Designing an antibody Fv against acyl carrier protein

The target is acyl carrier protein from Cyanophora: MSLSEQAILEQDKNIVSNIVQDILCEQISIEKTELNLDLYIYEDLKIDSLDLVEIIKQIEEKFDIKIDDSKILYMNTLEEFIDFTLQTIYMKHGFEYLQNKQF

The starting Fv, numbered sequentially along each chain: VH: QVQLQESGPGLVKPSETLSLTCTVSGYSDNGNFYINWIRQPFGKGLEWMGYIRSSGSTIFNPSLKNRVTISRDTSKNQFSLKLSSVTAADTAVYYCARSVLIGRFSYWGQGTTVTVSS VL: DIQMTQSPSSLSASVGDRVTITCRASQDIVDALNWYQQKPGKAPKLLIYYASNLESGVPSRFSGSGSGTDYTFTISSLQPEDIATYFCQQYLSRPLTFGGGTKLEIK

All structures and binding outcomes here come from computation, not measurement.

Problem: Is my colleague right that VH Tyr34Asn/Ile59Gly/Tyr107His is predicted to bind more poorly than the starting design?

Solution: Yes, far more poorly, with no reliable binding pose. Tyr34 in CDR-H1 had hydrogen-bonded to target Glu79, and Tyr107 in CDR-H3 to target Gln6 and the N-terminal backbone; Ile59 had no lasting contact. The shorter replacements may not reach these partners.

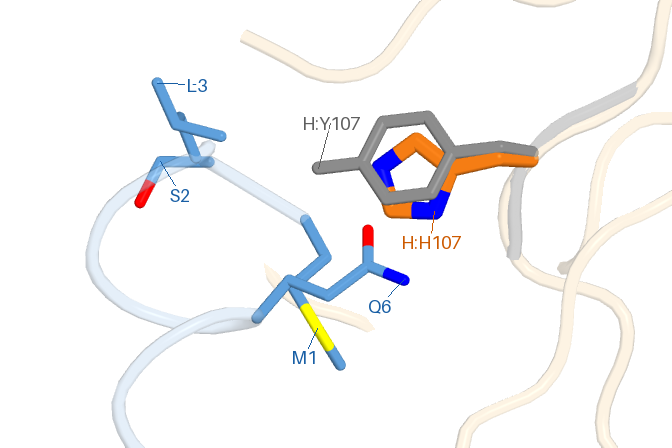
VH Tyr107His overlaid on the earlier pose near target Met1, Ser2, Leu3 and Gln6, with the old side chain gray, the new orange and the target blue. Throughout, dashed lines are the polar contacts of just the one model drawn; only those that persist from model to model count as bonds in the text.

Problem: VH Asp29Asn/Asn32His: keep or toss?

Solution: Keep; predicted binding improves greatly, making this the best design so far. In CDR-H1, Asn32 only grazed target Asn14, whereas His32 rests against target Lys13 and Leu37. Position 29 makes no lasting contact either way. The ring may fill space better, and shedding a negative charge may suit this acidic target, but the effects cannot be separated.

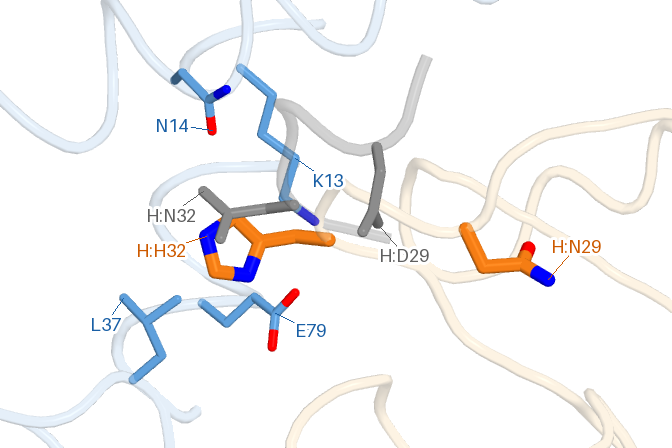
VH Asn32His/Asp29Asn with target Lys13, Asn14, Leu37 and Glu79.

Problem: A quick check on VL Asn53Leu: gain, loss or wash?

Solution: A predicted wash, so Asn53 stays. This CDR-L2 residue only brushes target Met91, while leucine packs against it. The nonpolar pairing is sensible, but VH contacts also rearrange, and no net benefit emerges.

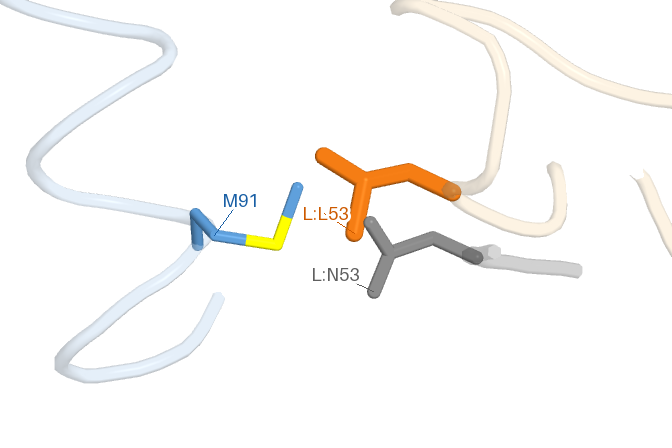
VL Asn53Leu beside target Met91.

Problem: Could you tell me whether VH Gly26Thr/Tyr51Thr with VL Leu92Ser gains or loses predicted affinity?

Solution: It loses heavily, and the model finds no dependable pose. Tyr51 in CDR-H2 had hydrogen-bonded to target Glu80, probably beyond threonine's reach. Gly26 and Leu92 touched the target only lightly, though either could help shape its loop.

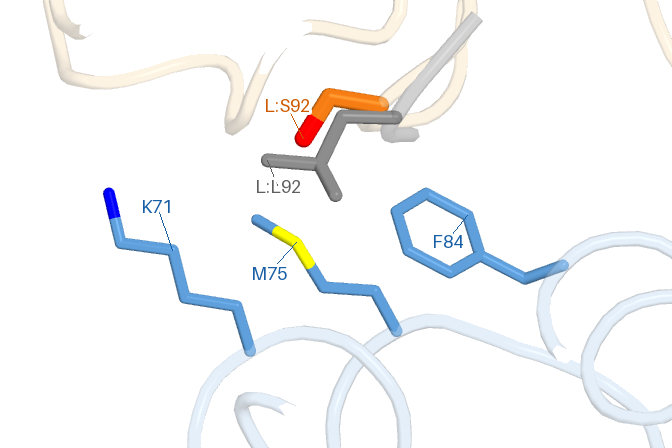
VL Leu92Ser overlaid on the earlier pose near target Lys71, Met75 and Phe84.

Problem: My colleague expects VH Ser55Asn with VL Leu92Met/Arg94Leu to bind more poorly than the best design so far. Does the prediction agree?

Solution: Yes, by a wide margin, and the pose becomes uncertain. Ser55 and Leu92 were marginal contacts, but Arg94 in CDR-L3 had a salt bridge to target Glu80 and hydrogen bonds to target Tyr40 and the Met75 backbone. Leucine's side chain can supply none of these, a plausible cause.

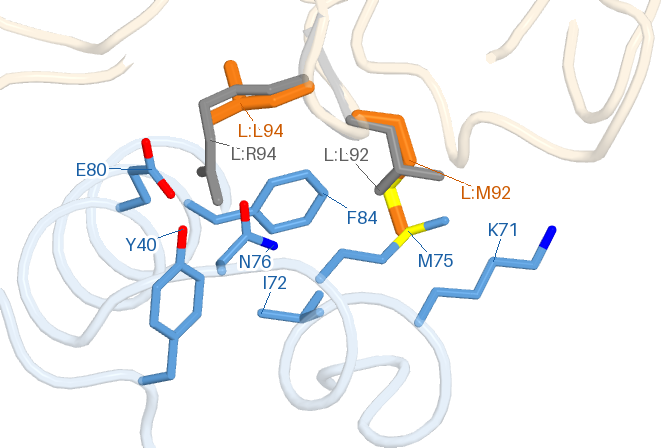
VL Arg94Leu/Leu92Met overlaid on the earlier pose near target Tyr40, Met75, Glu80 and Phe84.

Problem: VH Tyr34Ser with VL Tyr50Gln/Asn53Asp: worth keeping?

Solution: Toss it; predicted binding is far worse, with no trustworthy pose. Tyr34 had lain against target Glu79 and hydrogen-bonded to Asp83, while Tyr50 in CDR-L2 covered target Gln87 and Met91. Losing these broad rings may be costly, as may placing aspartate beside nonpolar Met91.

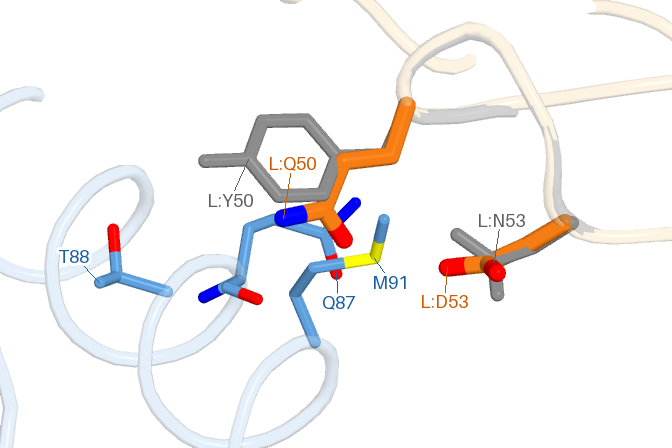
VL Tyr50Gln/Asn53Asp overlaid on the earlier pose near target Gln87, Thr88 and Met91.

Problem: VL Val30Ile: gain, loss or wash?

Solution: A large predicted loss. In CDR-L1, valine just grazed target Lys71, while isoleucine packs against both Lys71 and Tyr74. Some VH hydrogen bonds disappear, but they also did with VL Asn53Leu, at no cost. The contacts do not explain this result.

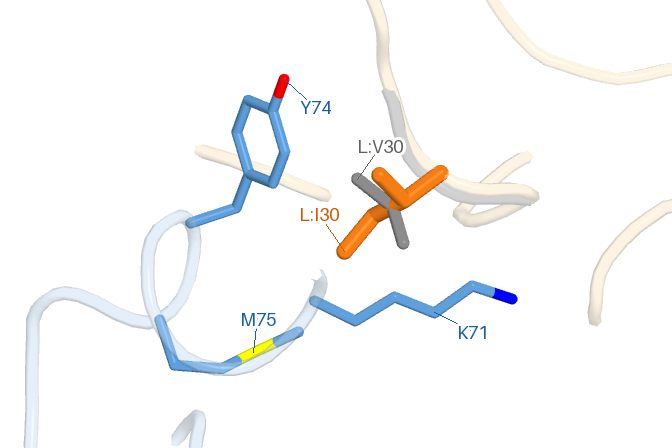
VL Val30Ile near target Lys71, Tyr74 and Met75, with the old binder overlaid on the new pose.

Problem: Would you expect VL Glu55Arg to gain or lose affinity?

Solution: It loses predicted affinity. Glu55 in CDR-L2 hardly met target Met1, whereas arginine forms a salt bridge with target Glu5. The charges match, but the pose shifts, perhaps compromising the fit elsewhere.

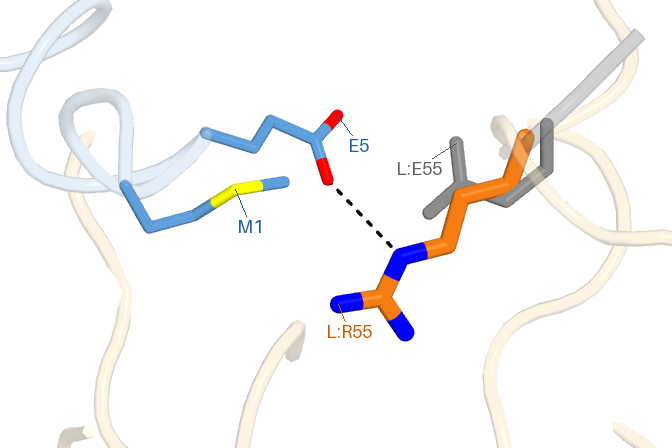
VL Glu55Arg with target Met1 and Glu5.

Problem: Is VH Ile102Arg predicted to bind more poorly than the best design so far, as my colleague thinks?

Solution: Yes, much more poorly. Ile102 in CDR-H3 packed against target Glu80 and Asp83. Arginine keeps the backbone hydrogen bond to Asp83 and adds a salt bridge to Glu80, but stops packing on Asp83. Compact nonpolar bulk may matter more here than charge.

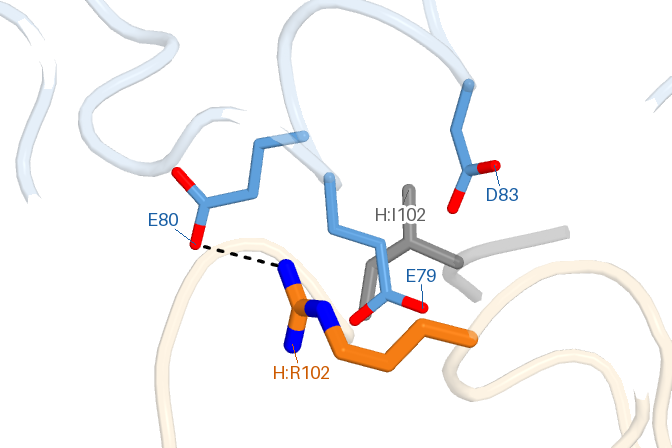
VH Ile102Arg with target Glu79, Glu80 and Asp83.

Problem: VH Arg53Lys/Arg104Val with VL Arg94Lys: keep or toss?

Solution: Keep; predicted binding improves, and this becomes the best design so far. Lys53 in CDR-H2 retains salt bridges to target Asp38 and Glu79, giving up Glu80 and Thr77. Lys94 holds only its bridge to target Glu80, and position 104 remains peripheral. Meanwhile, VH His32 and Tyr34 gain hydrogen bonds to target Glu79, and VH Arg98 to target Gln6. Slimmer side chains may let the interface settle, though no single mutation can take the credit.

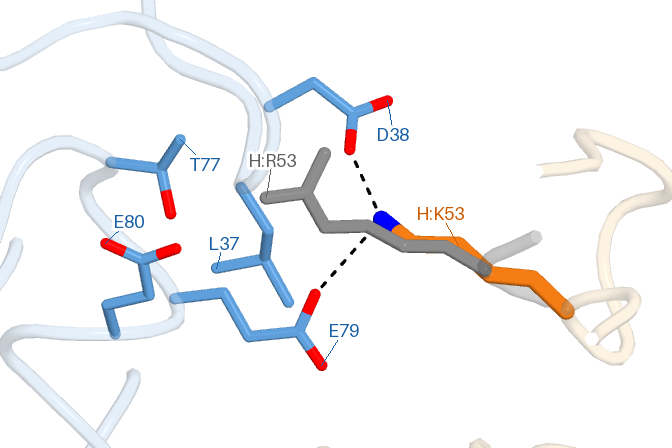
VH Arg53Lys with target Leu37, Asp38, Thr77, Glu79 and Glu80.

Problem: How about VH Tyr27Asp/His32Arg with VL Tyr50Thr: gain, loss or wash?

Solution: A steep predicted loss, without a credible pose. Tyr27 in CDR-H1 had contacted target Leu3 and Glu10, His32 had engaged target Glu79, and Tyr50 had covered target Phe84, Gln87 and Met91. All these rings go at once, and Asp27 may also repel Glu10.

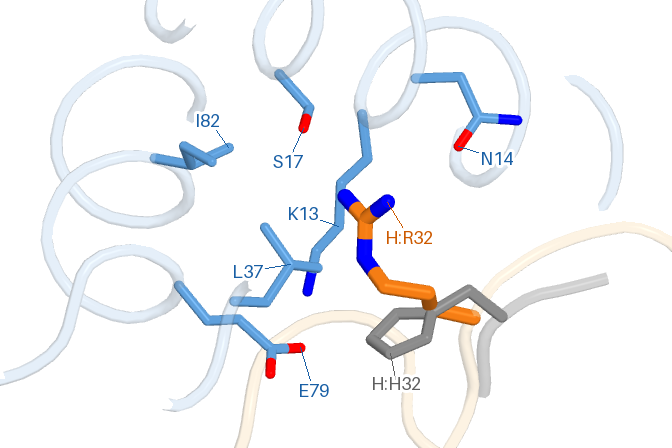
VH His32Arg overlaid on the earlier pose near target Lys13, Asn14, Leu37 and Glu79.

Problem: Please tell me, does VH Ser106Val with VL Tyr50Leu/Tyr91Gln gain or lose predicted affinity?

Solution: It loses a great deal, and its placement is unreliable. Ser106 had rested against target Met1, and Tyr91 in CDR-L3 had packed against and hydrogen-bonded to target Gln87. Leucine keeps position 50 hydrophobic but lacks a flat face, so the target helix bearing Gln87 may prefer aromatic partners.

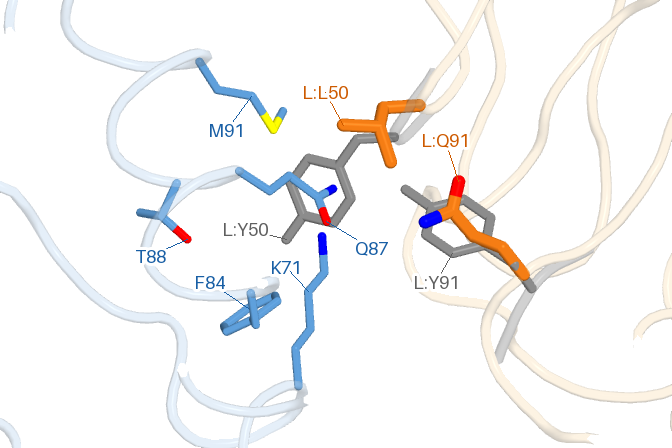
VL Tyr50Leu/Tyr91Gln with target Lys71, Phe84, Gln87, Thr88 and Met91.

Problem: My colleague suspects that VH Leu101Pro with VL Tyr91Arg weakens binding. What is your prediction?

Solution: The model sides with your colleague: binding is far weaker, with no convincing pose. Leu101 in CDR-H3 had spanned target Leu9, Asp83 and Gln87. Proline is shorter and may distort the loop, while Arg91 removes the ring beside target Gln87.

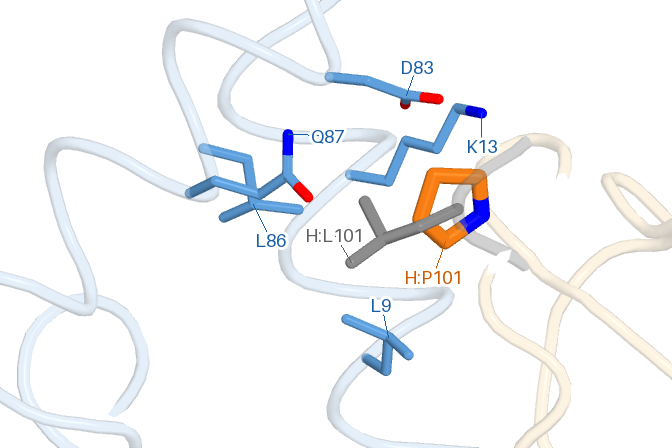
VH Leu101Pro overlaid on the earlier pose near target Leu9, Lys13, Asp83, Leu86 and Gln87.

Problem: Should we keep or toss VH Val100Arg?

Solution: Toss; this mutation alone makes predicted binding far worse and leaves the pose unresolved. Val100 in CDR-H3 nestled against target Leu9, Glu10 and Lys13, hydrogen-bonding to Lys13 through the backbone. Arginine is probably too large for this spot.

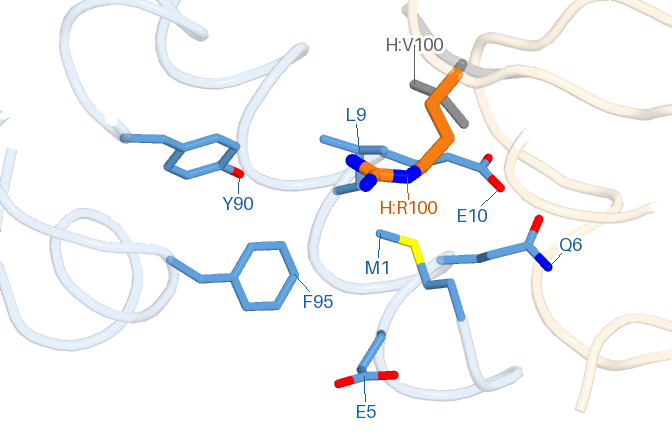
VH Val100Arg overlaid on the earlier pose near target Glu5, Gln6, Leu9 and Glu10.

Problem: VL Asn53Leu on the current background: gain, loss or wash?

Solution: A predicted gain, giving a new best design so far. Asn53 already packs against target Met91 here, and leucine extends the contact to target Tyr90. This mutation was neutral earlier, so the intervening changes may have brought the nonpolar patch within reach.

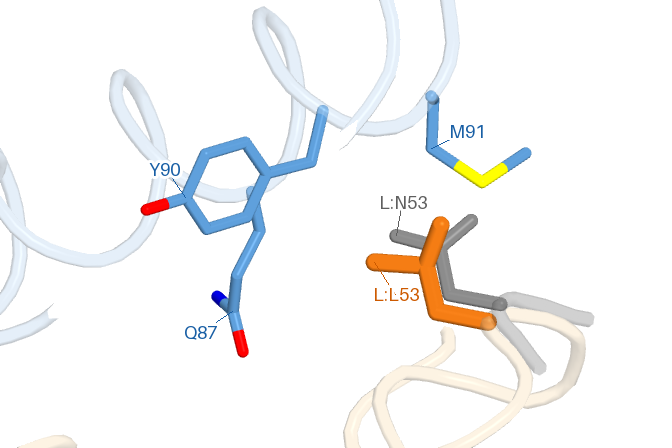
VL Asn53Leu with target Gln87, Tyr90 and Met91.

Problem: Could you say whether VH Gly26Leu with VL Asp31Gln/Glu55Met gains or loses predicted affinity?

Solution: Neither, so it is not carried forward. In CDR-L1, Gln31 replaces aspartate's salt bridge to target Lys71 with a hydrogen bond, which may suffice. Positions 26 and 55 lose only glancing contacts with target Leu3 and Met1.

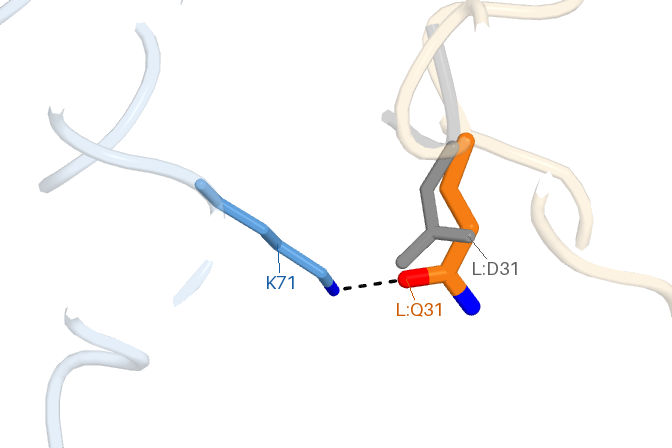
VL Asp31Gln beside target Lys71.

The best design overall carries VH Asp29Asn/Asn32His/Arg53Lys/Arg104Val and VL Asn53Leu/Arg94Lys, and is predicted to bind far better than the start, with a confidently modelled interface: VH: QVQLQESGPGLVKPSETLSLTCTVSGYSNNGHFYINWIRQPFGKGLEWMGYIKSSGSTIFNPSLKNRVTISRDTSKNQFSLKLSSVTAADTAVYYCARSVLIGVFSYWGQGTTVTVSS VL: DIQMTQSPSSLSASVGDRVTITCRASQDIVDALNWYQQKPGKAPKLLIYYASLLESGVPSRFSGSGSGTDYTFTISSLQPEDIATYFCQQYLSKPLTFGGGTKLEIK

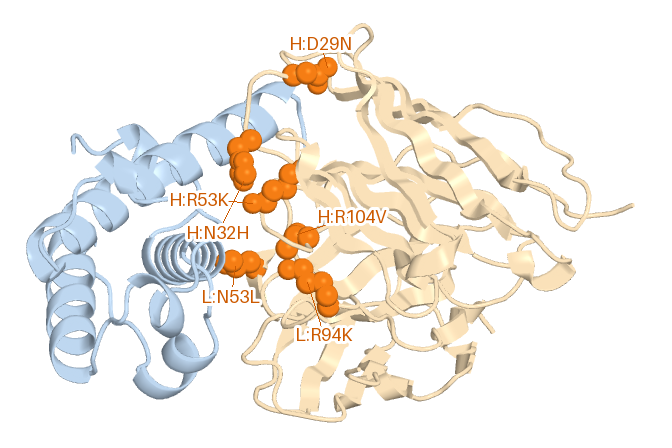
The whole final complex, with the target pale blue, the binder pale orange and side chains differing from the start as orange spheres.

What does this target want? The predictions favor a compact, nonpolar CDR-H3, with VH Val100, Leu101 and Ile102 against target Leu9, Glu10, Glu79, Asp83 and Gln87. Around it they favor polar partners for the acids: VH Lys53 for target Asp38 and Glu79, VH Tyr34 for Glu79, and VH Arg98 for Glu10. The VH Tyr27 and His32 rings meet target Leu3 and Leu37.

On VL, they favor Tyr50 and Tyr91 around target Gln87, Leu53 against target Tyr90 and Met91, Val30 beside target Tyr74, and an acidic or polar residue at 31 for target Lys71.

They disfavor arginine at VH 100, VH 102 or VL 55, isoleucine at VL 30 and, on the evidence of combined mutations only, removing interface tyrosines. Even on this acidic target, a new salt bridge is no guarantee of better predicted binding.